# Antibody Fv mutants against a Bacteroidales DUF86 domain-containing protein

Target, a DUF86 domain-containing protein from Bacteroidales: MTEYTSSNRIVGTLIQIKEAIKQLQDWNRDVQVVDDYYSTPEGMKNLAASCMLIEAIGEGVKQIDRLTQSRLLIERPEIPWQDVIGIRNHIAHGYFNIDGDIVLDVIKNNLDDLLAAIEYFIAKF

Starting Fv, with heavy (H:) and light (L:) chains each numbered sequentially: VH: QVQLQQSGPRLVRPSQTLSLTCAISGDSITNEFSLWSWIRQSPSRGLEWLGRTILGKVPINDYAVSVKSRITVNPDTSRNQFTLQLNSVTPEDTALYYCARYSLDILGFDIWGQGTLVTVSS VL: QSALTQPASVSGSPGQSITISCTGTSSDVDIIDTVSWYQQHPDKAPKVLLYEATKRVSGVSSRFSGSKSGNTASLTISGLQAEDQADYHCSSYANSKEIVFGGGTKLTVL

This is the structural model for those sequences.
């Protein structure tokens, strides 16, 4: 049997989270205020796509926490991991009810620290 | 090869403290990918996880809710071993006690000690 | 009652295949893709056979295989042999951050 792969699964998930964070930063580089999301069809599309990536990041972090039995996340206590894991409850109340102010706040104020934490975890492997 | 060697008393009186030691060879207690664990087995409850200790940059101890008020798992880095202390024992704590390594590489218990049958009676 | 449910016993004849189920029965165990399986002979410590529900530990016979469907993980032993007579346990990390074991299954080879 050749597949001794749980650390590969952990690292693979961390890399997917890193890529999602970087994509989210890139897609929102030019967003300055929440009205930039609502003023054009392209902005509204970007808001929806950004929400999907934020939720995917939360699900990925939840998976890392489960796979590592919370071993890994506690090393970076400056990140509010439970809020990250539960982000869906903060930003969407259904498909058509996305809170753009929260999405923008996450992007502007939280992604750099989160990215640094994810890169720290990847380097352990 | 990684081995876990258990030691400790096999008879403990009610209300006393059950204390067992697990010595590790072939791995380090500070291995970031190993969770050092205690598990017991009885006919009435089967295998029952009691708790674990992890010595990473942030040490973690986690205990089963059923024993949380009575249990301590203590690592000892200088001796490369860890101990179980279970306070205020009753005959219901009579069981075969195992230490085991939970590996984050397989997400399971890949190395087990030999087992210690501990009897709690007057 | 354990949050992982196994049948108490199963039996089979040499050469047959048998399957042992392990079902998460509570919200505490709603992830079965990290289930691990252990074989335990009398008076011996458990030995890990499978991890992540379906992956075989190096050195374990290919007669042991795992599968999952819904909230049930299954261990299948093909080409049953006398030495397969043992207790079999499943285990998972739970949402409560505890490790849970199933109640165990006694396999009898007839």
């Amino acid at each position: 049997m050749t597949e001794y792969t749980s650390s590969n699964r952990i690292v693979g998930t961390l890399i997917q989270i890193k890529e999602a964070i970087k994509q989210l930063q890139d897609w929102n580089r030019d967003v300055q205020v929440v009205d930039d999301y609502y003023s054009t069809p392209e902005g509204m599309k970007n808001l929806a796509a950004s929400c999907m990536l934020i939720e995917a990041i939360g699900e990925g972090v939840k998976q890392i926490d489960r796979l590592t039995q919370s071993r890994l996340l506690i090393e970076r206590p400056e990140i509010p991991w439970q809020d990250v894991i539960g982000i869906r409850n903060h930003i969407a109340h259904g498909y058509f009810n996305i809170d753009g102010d929260i999405v923008l706040d996450v992007i502007k104020n939280n992604l750099d620290d989160l990215l640094a934490a994810i890169e720290y975890f990847i380097a352990k492997f | 090869q990684v081995q876990l060697q258990q030691s400790g008393p096999r008879l403990v009186r009610p209300s006393q403290t059950l204390s067992l030691t697990c010595a590790i060879s072939g791995d380090s207690i500070t291995n970031e990918f190993s969770l050092w664990s205690w598990i017991r087995q009885s006919p009435s409850r089967g295998l029952e996880w009691l708790g674990r200790t992890i010595l990473g940059k942030v040490p973690i101890n986690d205990y089963a809710v059923s024993v949380k008020s009575r249990i301590t798992v203590n690592p000892d880095t200088s001796r490369n071993q860890f101990t179980l202390q279970l306070n205020s024992v009753t005959p219901e704590d009579t069981a075969l006690y195992y230490c085991a390594r939970y590996s984050l590489d397989i997400l399971g218990f890949d190395i087990w000690g030999q087992g210690t049958l501990v009897t709690v009676s007057s | 009652q354990s949050a992982l449910t196994q049948p108490a016993s199963v039996s089979g004849s040499p050469g047959q295949s048998i399957t042992i189920s392990c079902t998460g029965t509570s919200s505490d165990v709603d992830i079965i893709d990290t289930v691990s399986w252990y074989q335990q002979h009398p008076d011996k410590a458990p030995k890990v056979l499978l991890y992540e529900a379906t992956k075989r530990v190096s050195g374990v016979s290919s007669r042991f295989s795992g599968s999952k469907s819904g909230n049930t993980a299954s261990l299948t032993i093909s080409g049953l042999q006398a030495e397969d007579q043992a207790d079999y346990h499943c285990s998972s990390y739970a949402n409560s951050k505890e490790i849970v074991f199933g109640g165990g299954t006694k396999l009898t080879v007839l």

All structures and binding outcomes were computed, and none was measured experimentally.

## L:Ser58 to Tyr and L:Tyr93 to Trp

The first mutant combined L:Ser58 to Tyr in CDR-L2 with L:Tyr93 to Trp in CDR-L3. The starting design could not be placed reliably on the target, so the contacts of all its residues were unknown. Once both mutations were in place, the binder was predicted to bind more loosely, and they were not kept. The mutant's placement was also uncertain, and neither larger side chain could be blamed alone.

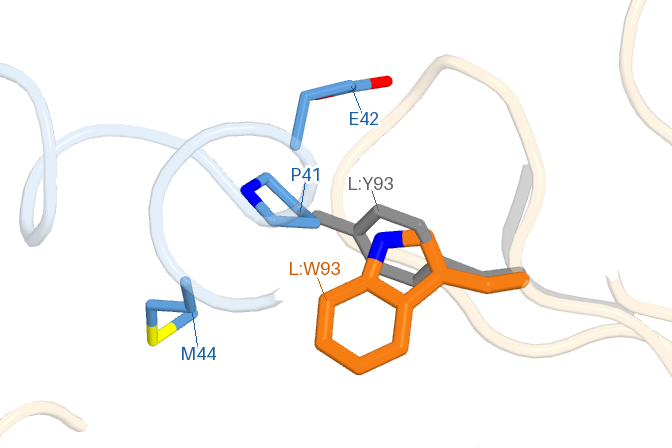
L:Tyr93 to Trp with target Pro41, Glu42 and Met44, the old binder laid onto the new pose (old side chain gray, new one orange, target residues blue). Dashes in these pictures mark polar contacts in a single prediction; the description keeps to bonds found in a majority of the models.

## H:Phe33 to Gln and L:Arg56 to Leu

H:Phe33 to Gln made a CDR-H1 position polar, while L:Arg56 to Leu removed a charge from CDR-L2. Little effect on affinity was expected, and the starting design was retained. H:Gln33 grazed target Lys124 and Phe125, and L:Leu56 made no lasting contact, suggesting that neither added much to the interface.

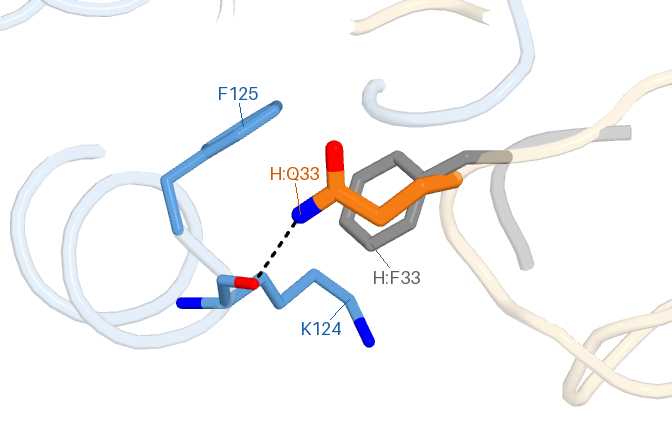
H:Phe33 to Gln with target Lys124 and Phe125.

## L:Thr34 to Arg

L:Thr34 to Arg put a long, positively charged side chain in CDR-L1. The mutation was predicted to disfavor complex formation and was dropped. Without a dependable pose, no contact could explain the loss.

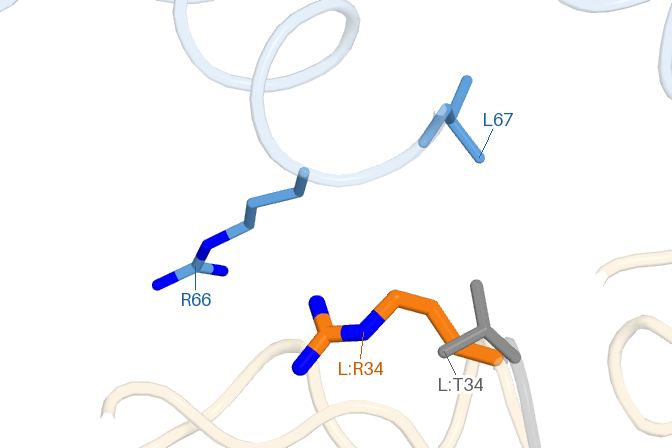
L:Thr34 to Arg with target Arg66 and Leu67.

## H:Phe33 to Ile and H:Leu104 to Ser

H:Phe33 to Ile in CDR-H1 and H:Leu104 to Ser in CDR-H3 each reduced a hydrophobic side chain. Predicted affinity decreased relative to the best design so far, and neither was kept. The binding mode remained unresolved. Lost nonpolar surface was a possible cause, at either position or both.

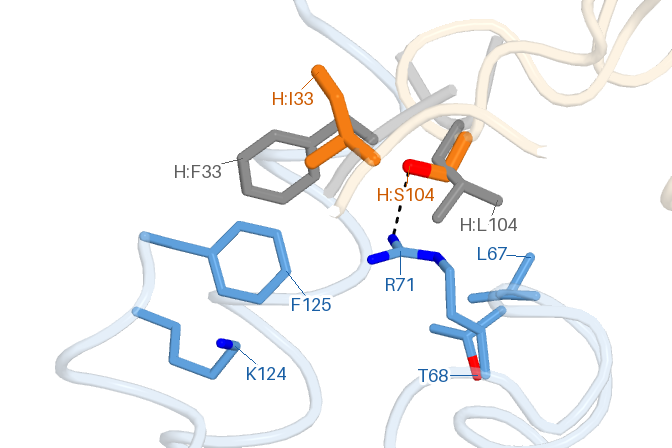
H:Leu104 to Ser and H:Phe33 to Ile with target Leu67, Thr68, Arg71, Lys124 and Phe125.

## L:Tyr93 to Arg

L:Tyr93 to Arg exchanged the CDR-L3 aromatic ring for a flexible cation. It destabilized the modelled complex and was discarded. No contacts could be assigned, but this single mutation suggested that the position suffered from losing the ring, gaining the charge, or both.

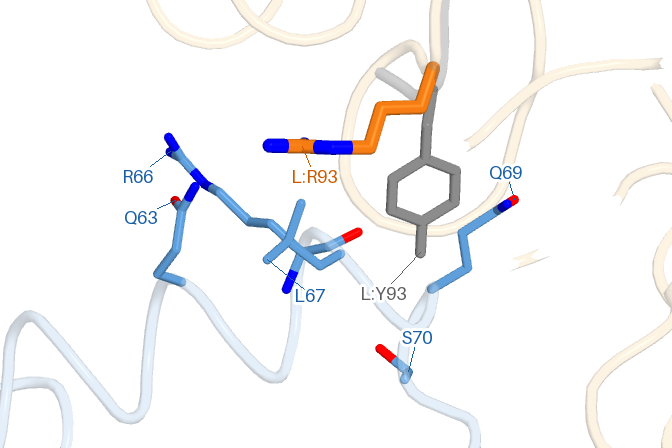
L:Tyr93 to Arg with target Gln63, Arg66, Leu67, Gln69 and Ser70.

## H:Tyr102 to His

H:Tyr102 to His placed a smaller, more polar ring in CDR-H3. With it, the binder was predicted to bind about as before, so the starting design stood. The pose was too uncertain to show why histidine was tolerated.

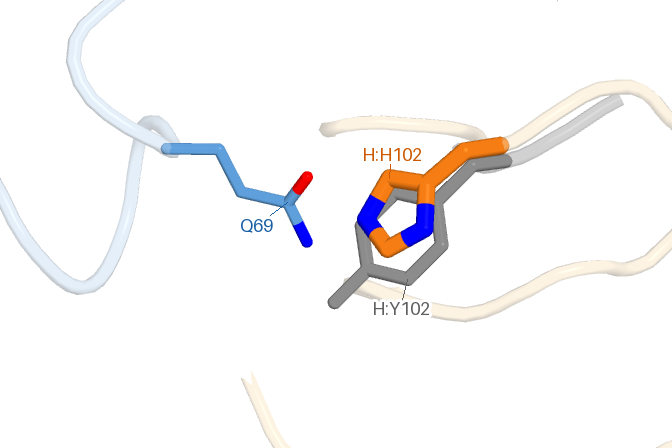
H:Tyr102 to His with target Gln69.

## L:Val57 to Pro and L:Tyr93 to Phe

L:Val57 to Pro in CDR-L2 accompanied L:Tyr93 to Phe, which removed only the hydroxyl from the CDR-L3 ring. The computed effect on affinity was negligible, and the pair was not carried forward. L:Phe93 lay against target Arg66, Leu67 and Gln69, while L:Pro57 had no consistent partner. A six-membered ring may have sufficed at L:93, although this mutation was not tested alone.

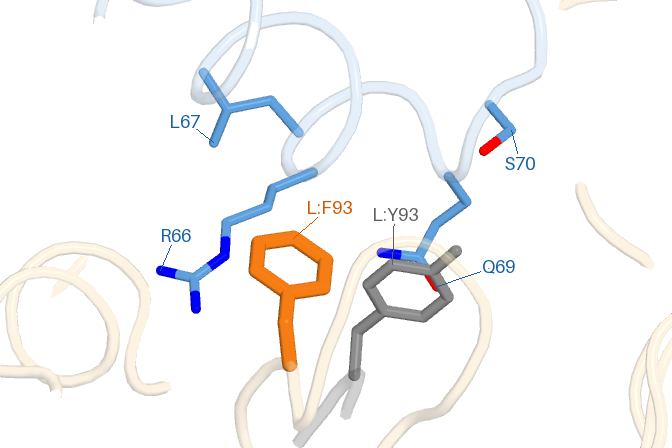
L:Tyr93 to Phe with target Arg66, Leu67, Gln69 and Ser70.

## H:Tyr102 to His and L:Arg56 to Lys

H:Tyr102 to His was next paired with L:Arg56 to Lys, which preserved the CDR-L2 charge. The pair was predicted to leave complex formation essentially unaffected and was not kept. H:His102 rested against target Gln69 and hydrogen-bonded to it, while L:Lys56 made no persistent contact. Histidine probably substituted for tyrosine because both offer a flat ring with a polar group.

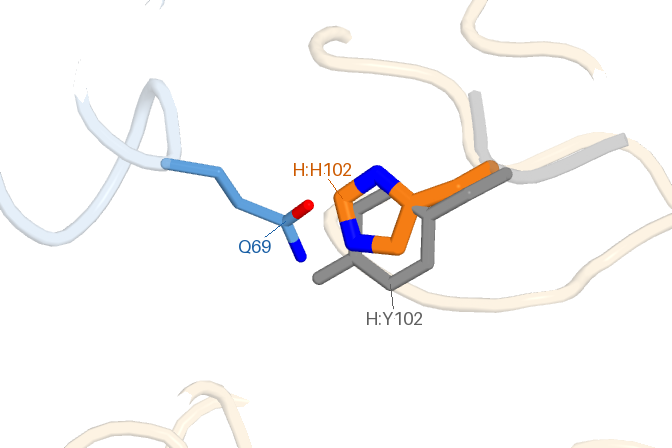
H:Tyr102 to His in the double mutant, with target Gln69.

## H:Leu107 to Ile

H:Leu107 to Ile moved a side-chain branch in CDR-H3. Predicted affinity was maintained, and the best design so far was unchanged. The mutant lacked a reliable pose, but similar size and hydrophobicity plausibly accounted for the tolerance.

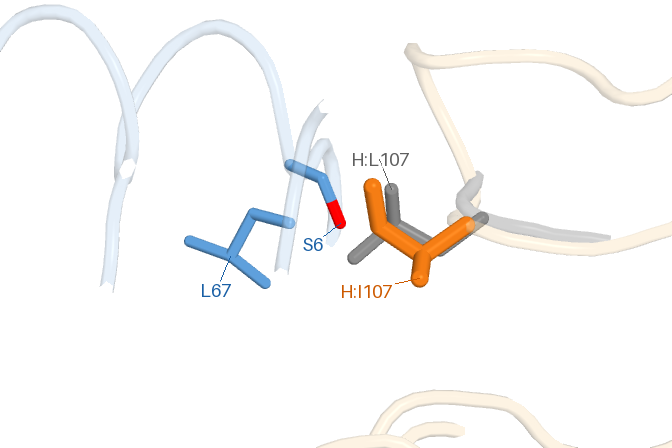
H:Leu107 to Ile with target Ser6 and Leu67.

## H:Ser103 to Gly

H:Ser103 to Gly removed a small polar side chain from CDR-H3. It left the predicted stability of the complex about the same and was not adopted. H:Gly103 did not engage the target steadily, so this position probably contributed little directly.

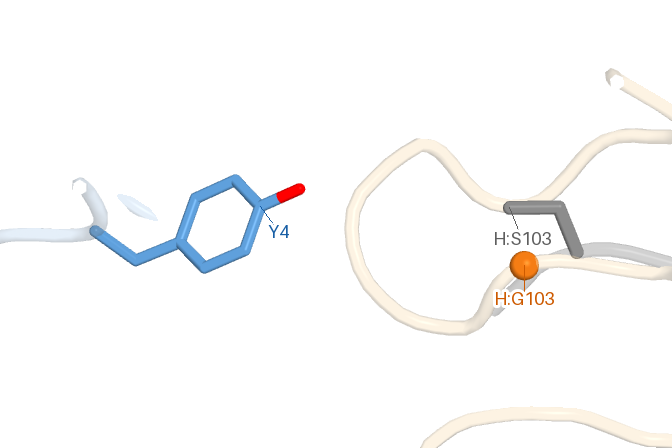
H:Ser103 to Gly with target Tyr4.

## H:Leu104 to Thr and L:Tyr93 to His

H:Leu104 to Thr and L:Tyr93 to His introduced smaller, more polar residues into CDR-H3 and CDR-L3. Once both were made, the binder was expected to hold the target more loosely, and they were dropped. No trustworthy pose emerged. The result fitted a preference for nonpolar bulk at H:104 or a six-membered ring at L:93, without distinguishing them.

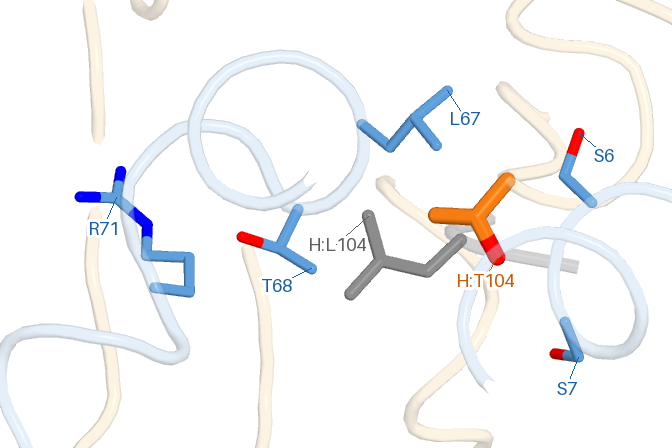
H:Leu104 to Thr with target Ser6, Ser7, Leu67, Thr68 and Arg71.

## L:Lys55 to Glu

L:Lys55 to Glu reversed a charge in CDR-L2 of the starting design, where the lysine's contacts were unknown. The predicted effect on affinity was beneficial, and this mutant became the best design so far. The complex now had a defined pose, in which L:Glu55 brushed target Tyr4. So light a contact hardly explained the gain. More plausibly, an acid suited the surroundings of target Arg9 better than another positive charge did.

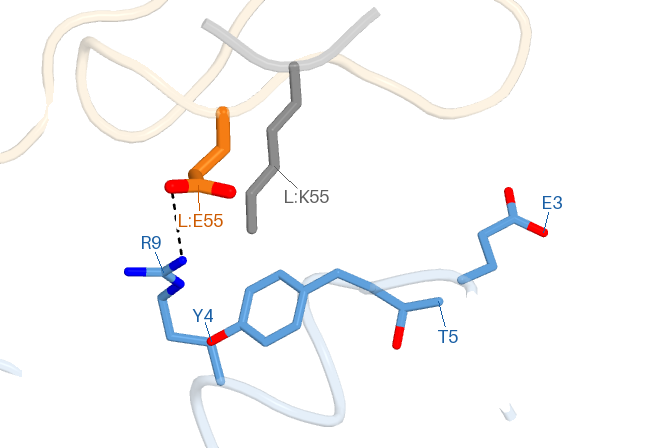
L:Lys55 to Glu with target Glu3, Tyr4, Thr5 and Arg9.

## L:Glu55 to Asp

L:Glu55 to Asp shortened the acid that had lightly touched target Tyr4. Complex formation was predicted to be largely unaffected, and glutamate was retained. L:Asp55 formed a salt bridge with target Arg9, and H:Tyr102 gained a hydrogen bond to target Gln69. The similar standing of the two acids suggested that charge mattered more here than any particular contact.

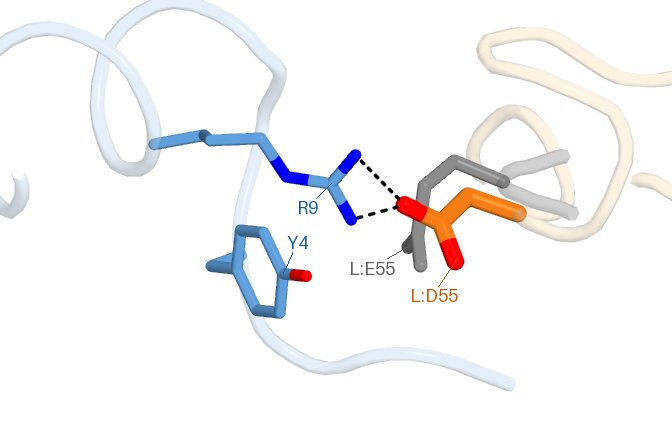
L:Glu55 to Asp with target Tyr4 and Arg9.

## H:Arg52 to Gln

H:Arg52 to Gln neutralized a CDR-H2 residue that had hydrogen-bonded to target Gln69. Computed affinity was maintained relative to the best design so far, which kept its arginine. H:Gln52 preserved the bond. Elsewhere, H:Val58 met target Ile74, H:Ile60 met target Arg71, and H:Asp62 formed a salt bridge with that arginine. In exchange, target Arg71 lost its backbone hydrogen bond from H:Glu32 and its packing with H:Leu104, and L:Tyr93 lost a hydrogen bond to target Ser70. These changes may have roughly cancelled.

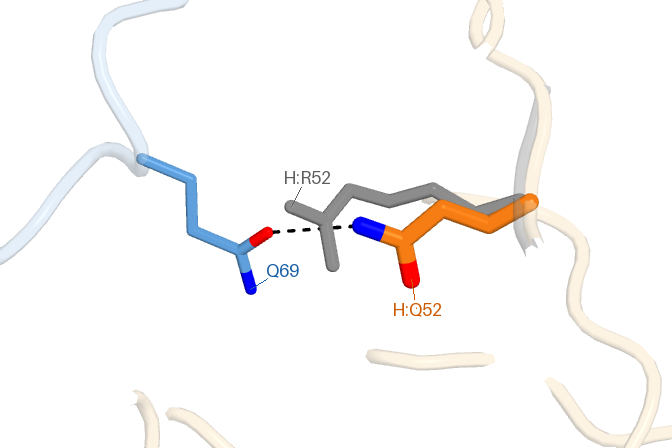
H:Arg52 to Gln with target Gln69, the old binder laid onto the new pose.

## H:Leu35 to Phe

H:Leu35 to Phe enlarged a CDR-H1 residue that had rested on target Arg71. The mutation stabilized the modelled complex and was carried forward with L:Glu55. H:Phe35 reached both target Gln69 and Arg71, and H:Val58 gained packing against target Ile74 and Glu75. This wider coverage probably outweighed several costs. H:Arg52 came close to the like charge of target Arg71, which lost its backbone hydrogen bond from H:Glu32 and its contact with H:Leu104. L:Tyr93 also ceased to pack against target Arg66.

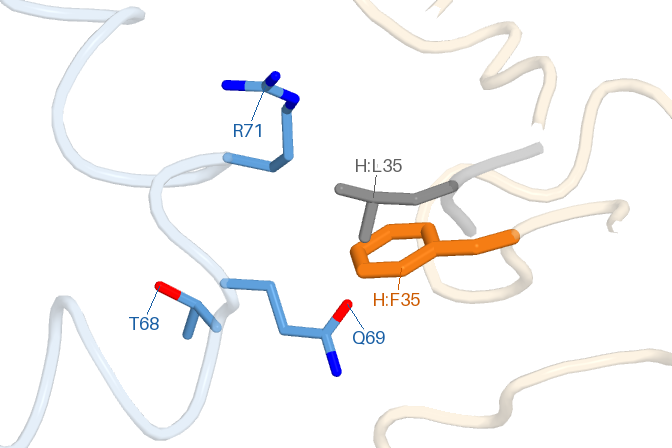
H:Leu35 to Phe with target Thr68, Gln69 and Arg71.

## H:Ile54 to Ser and L:Asn95 to Asp

H:Ile54 to Ser in CDR-H2 was combined with L:Asn95 to Asp in CDR-L3. The isoleucine had lain against target Arg71, whereas the asparagine had no stable contact. With both mutations in place, the binder was predicted to bind far more tightly and became the best design so far.

H:Ser54 made backbone and side-chain hydrogen bonds to target Arg71, while L:Asp95 only skimmed target Arg66. Target Arg71 also gained a backbone hydrogen bond from H:Val58, regained H:Leu104 and was no longer close to H:Arg52, although it lost packing with H:Phe35 and a salt bridge with H:Asp62. H:Ile60 additionally reached target Ser70. The small hydroxyl side chain may have let target Arg71 settle among polar partners, and the new acid may have complemented target Arg66. Neither mutation was tested alone, so the gain could be assigned only to the pair.

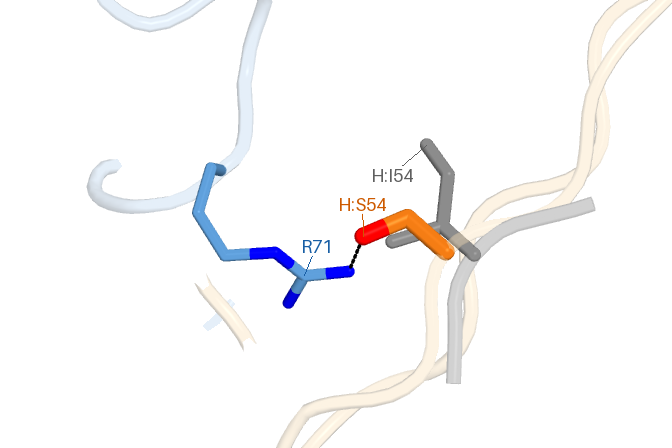
H:Ile54 to Ser with target Arg71.

## H:Ile60 to Arg

H:Ile60 to Arg replaced a CDR-H2 residue nestled against target Ser70, Arg71 and Ile74. The predicted effect on affinity was strongly detrimental, and isoleucine was retained. H:Arg60 still contacted target Arg71 and Ile74, but not Ser70. H:Phe35 replaced H:Leu104 against target Arg71, L:Tyr93 regained packing with target Arg66, and framework residue L:Tyr51 lost both its hydrogen bond and its packing with target Tyr4. A long cation beside target Arg71 probably fitted poorly and shifted the wider interface.

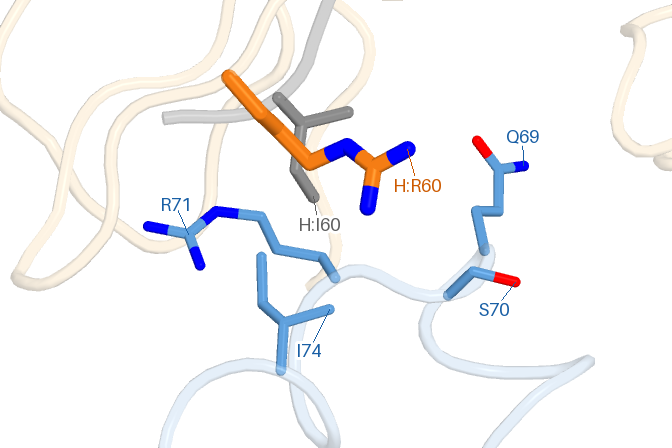
H:Ile60 to Arg with target Gln69, Ser70, Arg71 and Ile74.

## Final design and interface preferences

The best design overall carried L:Lys55 to Glu, H:Leu35 to Phe, H:Ile54 to Ser and L:Asn95 to Asp. It had a confidently modelled interface and was predicted to bind far better than the starting design.

Final Fv: VH: QVQLQQSGPRLVRPSQTLSLTCAISGDSITNEFSFWSWIRQSPSRGLEWLGRTSLGKVPINDYAVSVKSRITVNPDTSRNQFTLQLNSVTPEDTALYYCARYSLDILGFDIWGQGTLVTVSS VL: QSALTQPASVSGSPGQSITISCTGTSSDVDIIDTVSWYQQHPDKAPKVLLYEATERVSGVSSRFSGSKSGNTASLTISGLQAEDQADYHCSSYADSKEIVFGGGTKLTVL

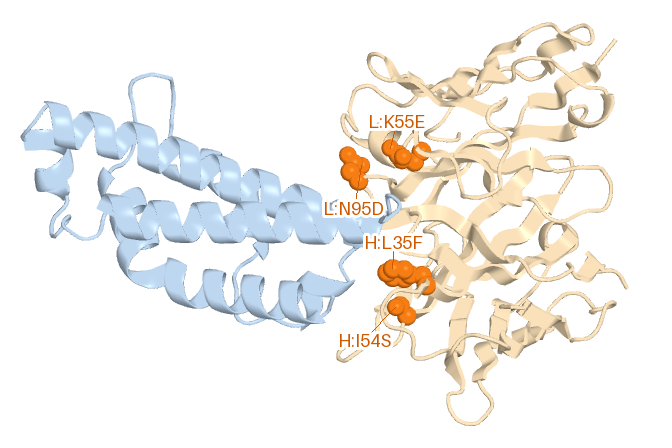
The final complex, with the target pale blue, the binder pale orange and side chains differing from the start shown as orange spheres.

The predictions favored a binder that surrounded target Gln69 and Arg71 with packing and hydrogen bonds. Target Gln69 was met by rings at H:Phe35, H:Tyr102 and L:Tyr93, and by hydrogen bonds from H:Tyr102 and H:Arg52, where histidine and glutamine, respectively, were tolerated. Target Arg71 was served by the small, polar H:Ser54 and by backbone hydrogen bonds from H:Glu32 and H:Val58. Aliphatic side chains at H:Val58, H:Ile60, H:Leu104 and H:Leu107 covered the target from Leu67 to Glu75.

At the edges, the predictions favored acids facing the target's basic residues. L:Glu52, L:Asp28 and H:Glu32 formed salt bridges with target Arg9, Arg66 and Lys124, respectively, although none of the three was mutated. Near the target's N terminus, L:Tyr51 and L:Glu55 lay against Tyr4, and H:Asp105 hydrogen-bonded to Ser6 and Ser7.

The predictions disfavored lysine at L:55 and arginine at L:34, L:93 and especially H:60. Less certainly, because the evidence came from double mutants, they also argued against small polar residues at H:104 and against tryptophan or histidine at L:93.